Client: My target is a RidA family protein from an unclassified Pseudonocardia, a family known for clearing reactive enamine intermediates. Its sequence, possibly one domain of the whole, is: MERISVNPVTWSQPMGFDQAVVVSGAGRTVYCSGQTAMSADGAPLHDGDLPAQLATSLDNLEGVLVAAGTGLAGLVRLTVYATDVDALLEHYGVLAARLGAAGVAPATTVLGVTRLAVPGQLVELEGTAAM
The starting binder, a nanobody, is: QVQLQESGGGLVQAGGSLRLSCAASGNTSGIVFNGWYRQAPGKEREFVAGIFSKLTAYADSVKGRFTISRDNAKNTVYLQMNSLKPEDTAVYYCAAMGYSPEDDYWGQGTQVTVSS

The predicted pose of the binder on its target:
Amino acid sequence: MERISVNPVTWSQPMGFDQAVVVSGAGRTVYCSGQTAMSADGAPLHDGDLPAQLATSLDNLEGVLVAAGTGLAGLVRLTVYATDVDALLEHYGVLAARLGAAGVAPATTVLGVTRLAVPGQLVELEGTAAM
Amino acid sequence: QVQLQESGGGLVQAGGSLRLSCAASGNTSGIVFNGWYRQAPGKEREFVAGIFSKLTAYADSVKGRFTISRDNAKNTVYLQMNSLKPEDTAVYYCAAMGYSPEDDYWGQGTQVTVSS
């Protein structure tokens, strides 16, 4: 598999994301369901605590990726859904640190939504990986 | 077109502080990113700090010492530089960028010199 970062503008790279990622010759592609701060038993966690919800959502995303045979390093695309975009961006360091530790800069979108499917969830992560 | 003017550079002793300012004029529509870069003699220009909406990012070498901020009413971006080291000596450039390479604007640079 070949992975190429594409950045006609380069300002996003130090911010932790590529403008585009081109993947060639991937044997497998992983499309993840949205991940929120849910326990293994389906209980919502960290009510009202956005940075803790973001950290837990990342743990759950990583867990799904590992179960699929990859990890955060395999991410090529990430979509971040938030009920309060300004608050999410103020805590973005949680996400950026985890992705930076994995050596990955996926093509990333952050956007606001009225609410998420489970009451009390403030952030949801939708990942796509290639390997 | 956007014009950027840096100010606040100078000579300071190690451990000191400086605050750089970057005033923007002209049509800033299409600008989504503001940043500070620096270039020491004989080195490539390197990223120092950036701001995109509420997201801020810093080079590892300046984390915890430098703070980027933006005053939208004044159309000005700041870099507060604390605990300065001789290694921070460089010409500092502010930048304003968008989603097109043609929206990349740079200031003329301001010298920061940190003596031991």
Where does the binder sit?

Consultant: Numbering both chains sequentially as shown, the modelled site centres on the target's W11, with P14 and M15 beside it and D86, L89 and Y92 along one edge. From the binder, V32 and F33 in CDR1, F52 in CDR2 and M97 and Y99 in CDR3 all pack on W11, and the backbone of G98 hydrogen-bonds to it. F33 also reaches M15, framework F47 covers P14, K54 lies against D86 and L89, L55 against M15, L89 and Y92, and A57 against M15. All of this, structures and outcomes alike, is computed from interface scores and not measured, so whether any of these designs really binds is unknown.

Client: Start with S53H, in CDR2. Does it compromise recognition of the target?

Consultant: Yes, predicted recognition is compromised, though not drastically. S53 only grazes the target's D86 and L89, and H53 keeps just a light touch on L89. The contacts change too little to explain the drop. S53 stays in the working design.

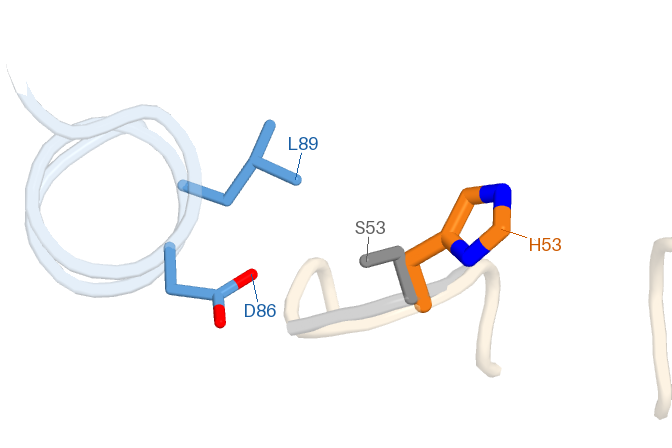
S53H in close-up, with the old side chain gray, the new one orange and the target's D86 and L89 blue. These views use one predicted model apiece and draw its polar contacts as dashes; the text counts only contacts that most of the models share.

Client: The next step combines F52R and L55F in CDR2 with D104E in CDR3. Do they make this binder stickier to the target?

Consultant: No, much less sticky by prediction. In the working design F52 packs on the target's W11, L55 covers M15, L89 and Y92, and D104 lightly touches V9. With the three mutations, the model finds no placement it can trust. Putting a charged arginine where an aromatic ring met W11 is a plausible cause, but the mutations came together and none can be singled out. All three are dropped.

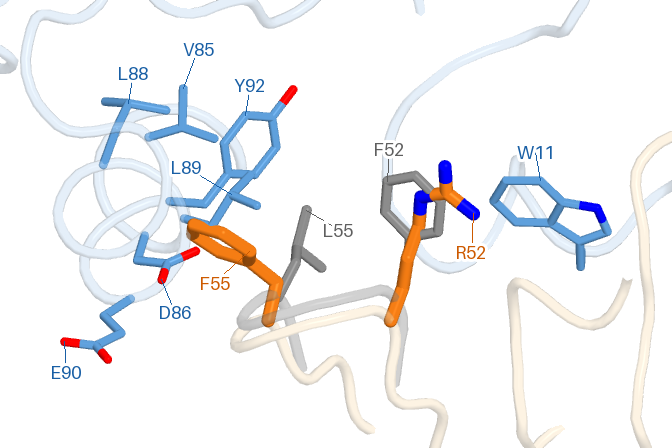
F52R and L55F laid onto the earlier design's pose, near target residues W11, D86, L89 and Y92.

Client: Now V32P and F33W in CDR1, with A57I in CDR2. What verdict would you give them for binding the target?

Consultant: Unfavourable; predicted binding goes down. W33 still packs on the target's W11 and M15 and adds P14, and F52 gains M15. Against that, P32 only brushes W11 where V32 packed on it, I57 moves from M15 to P14, and the G98 backbone hydrogen bond to W11 disappears. Extra bulk at 33 seems not to make up for those losses, though the step can't say which mutation does the harm. The working design is unchanged.

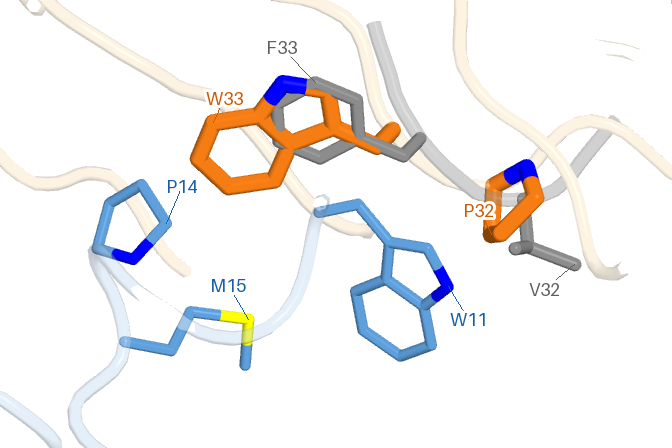
V32P and F33W beside the target's W11, P14 and M15.

Client: Does L55Y, in CDR2, compromise recognition of the target?

Consultant: No, predicted recognition improves. Y55 keeps all of L55's packing, on the target's M15, L89 and Y92, and its side chain adds a hydrogen bond to the backbone of M15. Y99 loses its packing on W11, yet the balance is favourable. The likely reason is that tyrosine offers both a greasy ring and a polar hydroxyl. Y55 goes into the working design.

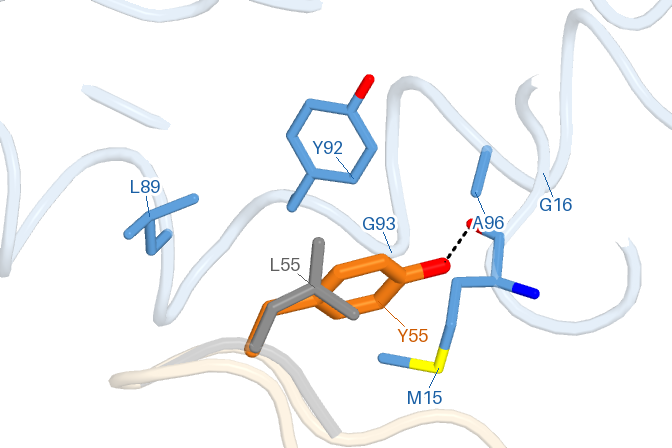
L55Y against the target's M15, L89 and Y92, with G16, G93 and A96 nearby.

Client: Does G98Y, in CDR3, make this binder stickier to the target?

Consultant: No, far less sticky in the prediction. G98 sits close to the target, lightly touching V9 and W11, and with Y98 the model loses any dependable pose. Glycine has no side chain, so a large ring here probably needs room that isn't there. G98 stays.

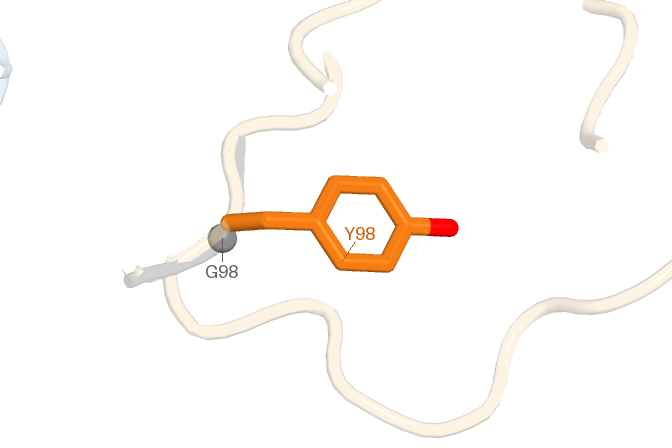
G98Y laid onto the earlier design's pose, where no target residue is close enough to be drawn.

Client: Return to position 55. What verdict would you give Y55P for binding the target?

Consultant: Unfavourable; predicted binding goes down sharply. Y55 packs on the target's M15, L89 and Y92 and hydrogen-bonds to the M15 backbone. P55 leaves the complex without a convincing placement. Proline has neither the ring nor the hydroxyl, and its rigidity may also disturb the loop. The working design keeps Y55.

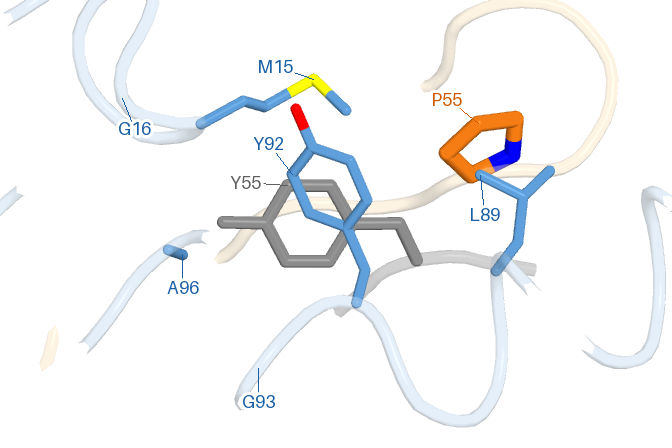
Y55P near the target's M15, L89 and Y92, with G16, G93 and A96 also drawn.

Client: Does F33T, in CDR1, compromise recognition of the target?

Consultant: Yes, predicted recognition is badly compromised. T33 still packs on the target's W11, picks up P14, and makes a side-chain hydrogen bond to the W11 backbone, but it gives up M15. Elsewhere F52 gains M15, M97 packs on T10 and D104 hydrogen-bonds to T10, while A57 loses M15. So the predicted drop comes despite several new contacts. My inference is that small, partly polar threonine can't replace the greasy surface of phenylalanine. F33 stays.

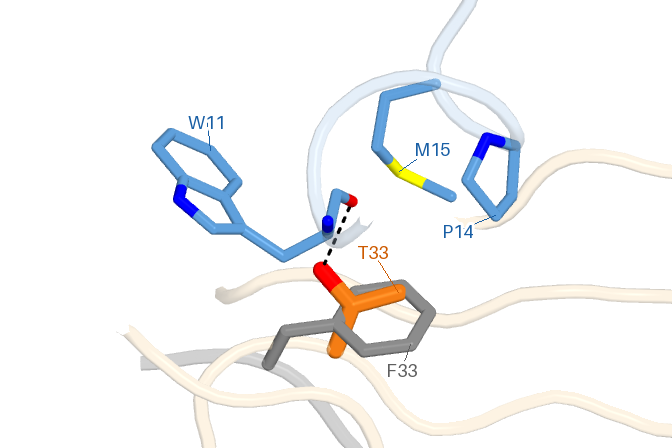
F33T beside the target's W11, P14 and M15.

Client: Next come T56K in CDR2 with M97E and D103Y in CDR3. Do they make this binder stickier to the target?

Consultant: Yes, stickier by prediction. Positions 56 and 103 have no steady target contact before or after. E97 packs on the target's W11 just as M97 did, and Y99 regains its packing on W11. That regained contact may help, but the three mutations arrive together, so none earns the credit alone. All three join Y55 in the working design.

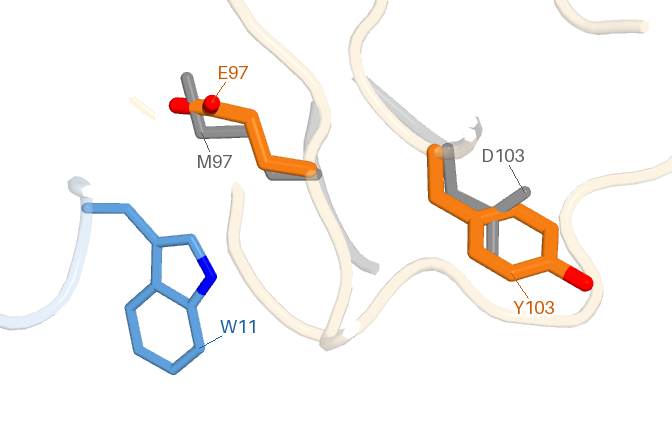
M97E and D103Y, with the target's W11.

Client: What verdict would you give F33D for binding the target?

Consultant: Unfavourable; predicted binding falls steeply. F33 packs on the target's W11 and M15, and once D33 replaces it the model can't place the binder with any confidence. A small, negatively charged side chain is a poor match for two greasy neighbours, which probably accounts for the loss. F33 remains.

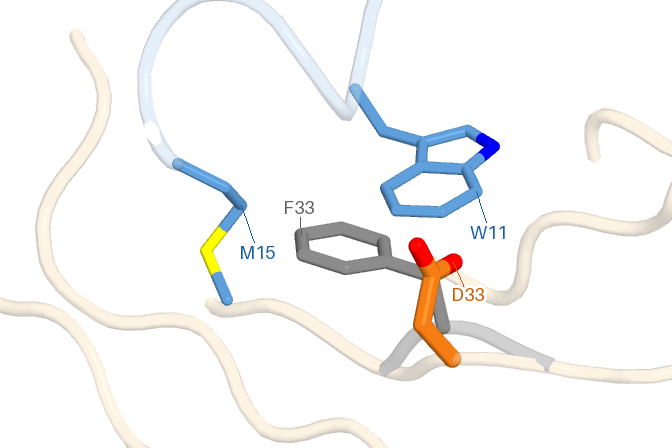
F33D laid onto the earlier design's pose, beside the target's W11 and M15.

Client: Does G50F, at the start of CDR2, compromise recognition of the target?

Consultant: Yes, severely, according to the prediction. G50 makes only slight contact with the target's M15, and F50 leaves no reliable pose. As at G98, the likely problem is size: a bulky ring goes where there was no side chain at all. The working design keeps its glycine.

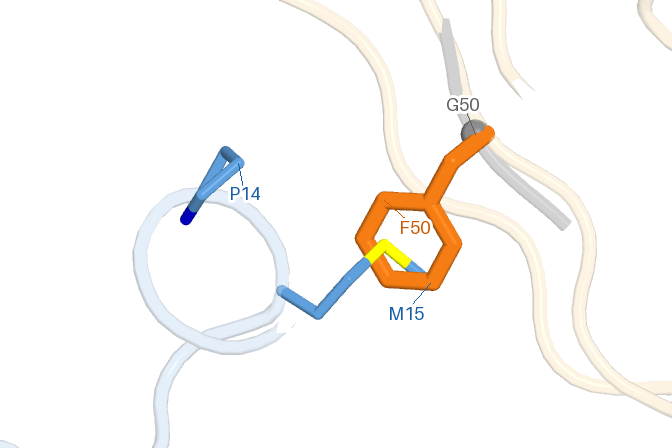
G50F laid onto the earlier design's pose, near the target's P14 and M15.

Client: Take A57L in CDR2 with Y99F and S100G in CDR3. Do they make this binder stickier to the target?

Consultant: No, far less sticky as modelled. On paper the contacts look richer: L57 packs on the target's P14 as well as M15, F52 adds M15 and L89, and Y55 adds G93. F99 still packs on W11, and G100 touches V9 as lightly as S100 did. What disappears is Y55's hydrogen bond to the M15 backbone. That loss may matter, but it is the only visible clue, and the mutations can't be separated. None is kept.

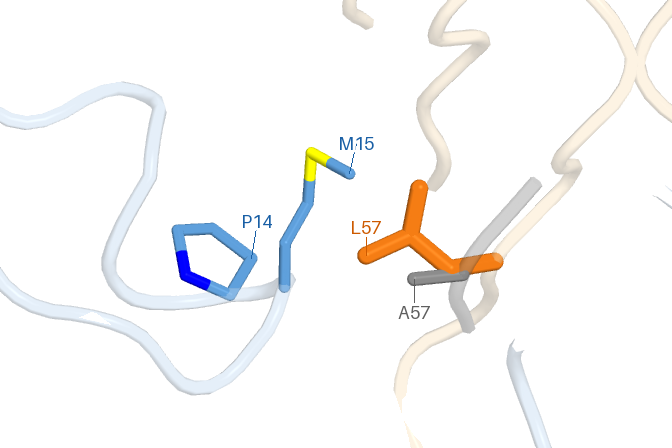
A57L beside the target's P14 and M15.

Client: What verdict would you give S53Y for binding the target?

Consultant: Neutral; predicted binding is flat. S53 lightly touches the target's D86 and L89, and Y53 touches only L89, just as lightly. With so little contact either way, a flat result is unsurprising. H53 showed the same contact change and was predicted worse, so contacts alone don't settle this position. S53 stays.

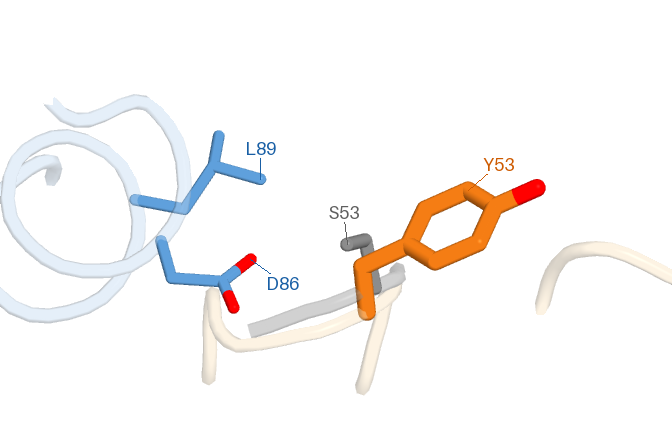
S53Y near the target's D86 and L89.

Client: Now V32E in CDR1, Y55W in CDR2 and P101Y in CDR3. Do they compromise recognition of the target?

Consultant: Yes, predicted recognition is heavily compromised. V32 packs on the target's W11, Y55 holds M15, L89 and Y92, and P101 lightly touches P8 and V9. After the change no pose is trustworthy. A charge at 32, facing W11, is one likely contributor, but the shared result can't be divided among the three. The working design stands.

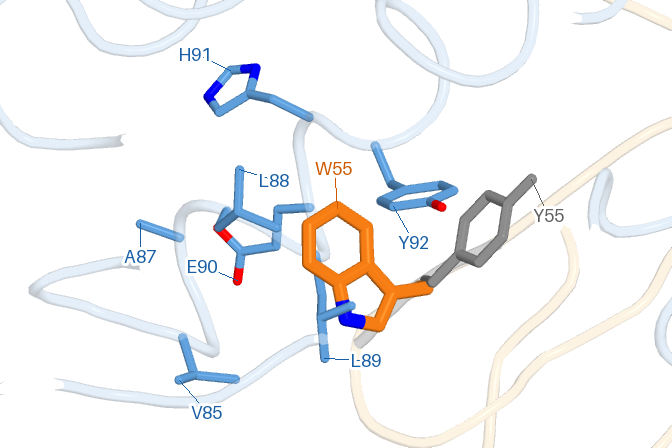
Y55W laid onto the earlier design's pose, near target residues including L89, E90 and Y92.

Client: Do F33L in CDR1 with G50F and S53R in CDR2 make this binder stickier to the target?

Consultant: No, much less sticky by prediction, again with no pose to rely on. F33 packs on the target's W11 and M15, while G50 and S53 make only light contacts. G50F was just as damaging by itself, so it may be enough to explain this result. That leaves the effects of L33 and R53 unknown. All three are rejected.

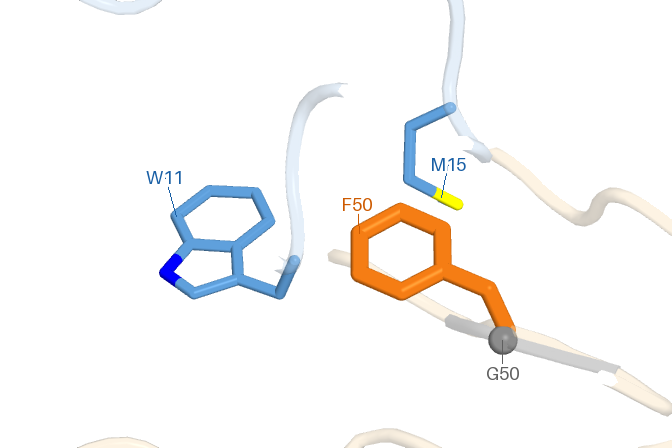
G50F laid onto the earlier design's pose, near the target's W11 and M15.

Client: What verdict would you give P101F, in CDR3, for binding the target?

Consultant: Unfavourable; predicted binding goes down sharply. P101 only skims the target's P8 and V9, yet F101 costs the model its confident placement. The larger ring may crowd this edge of the site, though such faint contacts can't prove it. P101 stays.

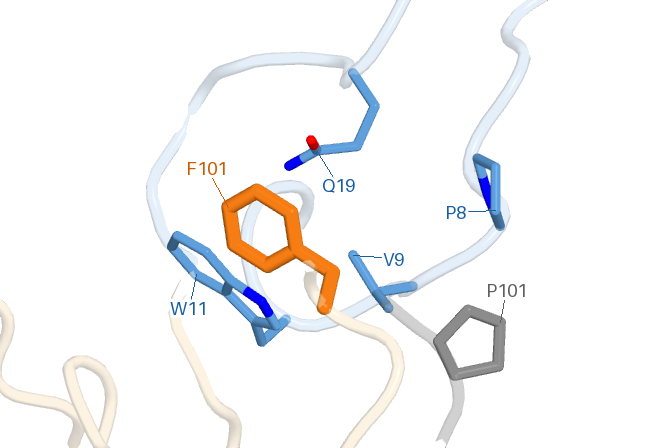
P101F laid onto the earlier design's pose, near the target's P8, V9, W11 and Q19.

Client: Does G98T compromise recognition of the target?

Consultant: Yes, and the predicted loss is large. The backbone of G98 hydrogen-bonds to the target's W11, and with T98 no dependable pose is left. Threonine is much smaller than the tyrosine tried here before, so even a modest side chain seems to be too much. The glycine is kept.

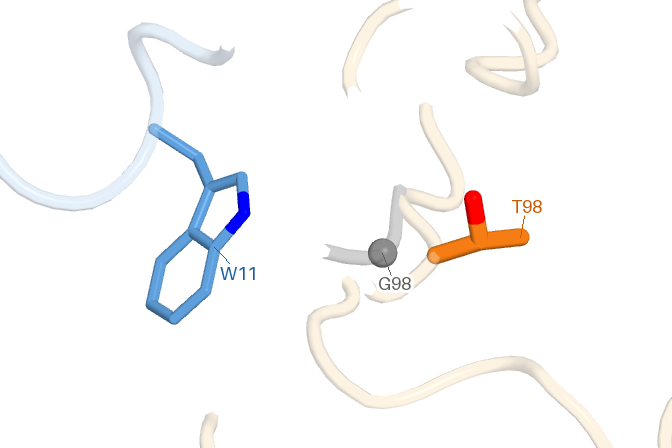
G98T laid onto the earlier design's pose, beside the target's W11.

Client: And I51P and Y55F in CDR2 with S100N in CDR3: do they make this binder stickier to the target?

Consultant: No, far less sticky in the prediction, with the pose lost once more. I51 lightly touches the target's M15 and S100 lightly touches V9, while Y55 carries the packing and the hydrogen bond to M15. F55 lacks the hydroxyl needed for that bond, which may contribute, but a proline enters the same loop, so the cause stays open. The working design is unchanged.

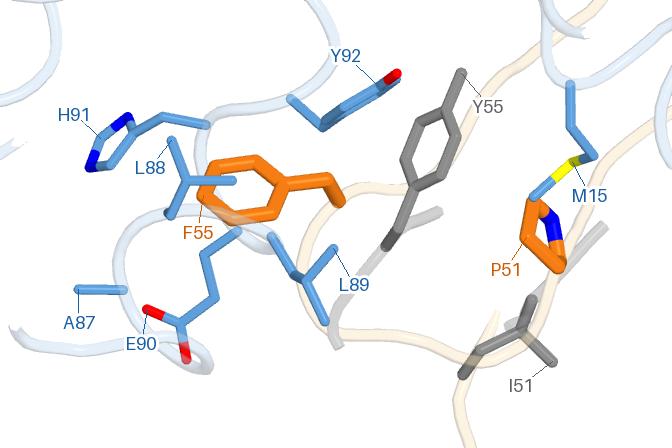
I51P and Y55F laid onto the earlier design's pose, near target residues including M15, L89 and Y92.

Client: Where does that leave us overall?

Consultant: The best design is the starting nanobody plus L55Y, T56K, M97E and D103Y, and it is predicted to bind far better than the start. Its sequence is: QVQLQESGGGLVQAGGSLRLSCAASGNTSGIVFNGWYRQAPGKEREFVAGIFSKYKAYADSVKGRFTISRDNAKNTVYLQMNSLKPEDTAVYYCAAEGYSPEYDYWGQGTQVTVSS

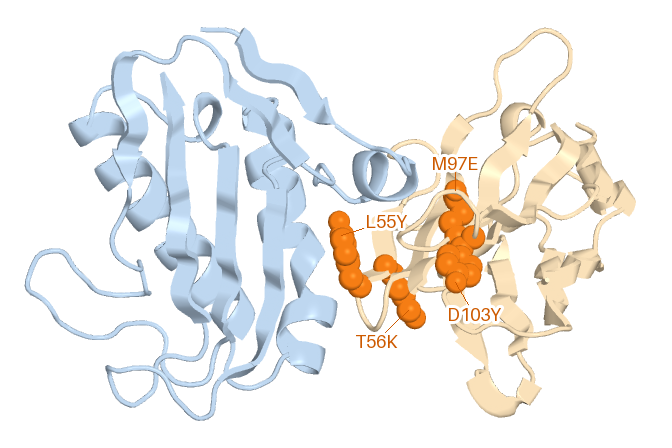
The whole final complex, target pale blue and binder pale orange, with the side chains that differ from the start as orange spheres.

Client: So what does this target want from a binder?

Consultant: Above all, the predictions favor a greasy, well-fitted cover over the target's W11 and M15. F33 is central to it: threonine and aspartate each fail there alone, while tryptophan and leucine were tried only in company and did not help. V32 and F52 also pack on W11, and the combinations that replaced them did worse, so keeping them hydrophobic is sensible but not proven.

Position 55 favors tyrosine, which packs on M15, L89 and Y92 and hydrogen-bonds to the M15 backbone. It beats leucine directly, and proline fails alone. Phenylalanine and tryptophan fail only within combinations, so their own effects remain uncertain.

Positions 98 and 50 favor glycine, since every side chain tried there is predicted to be very costly. P101 is best left alone, as phenylalanine there does serious harm. A57 seems best kept small, though larger residues were tested only alongside other changes. S53 tolerates tyrosine but not histidine, for reasons the contacts don't show. K54, resting against D86 and L89, was never varied, but its positive charge suits the acidic D86.

E97 packs on W11 in the best design, but it came with K56 and Y103, so its own value is unknown. What to avoid is clearer: polar or charged replacements at F33, and bulk where the binder has glycine. New contacts are no guarantee either, because some variants gained several and were still predicted to bind far worse.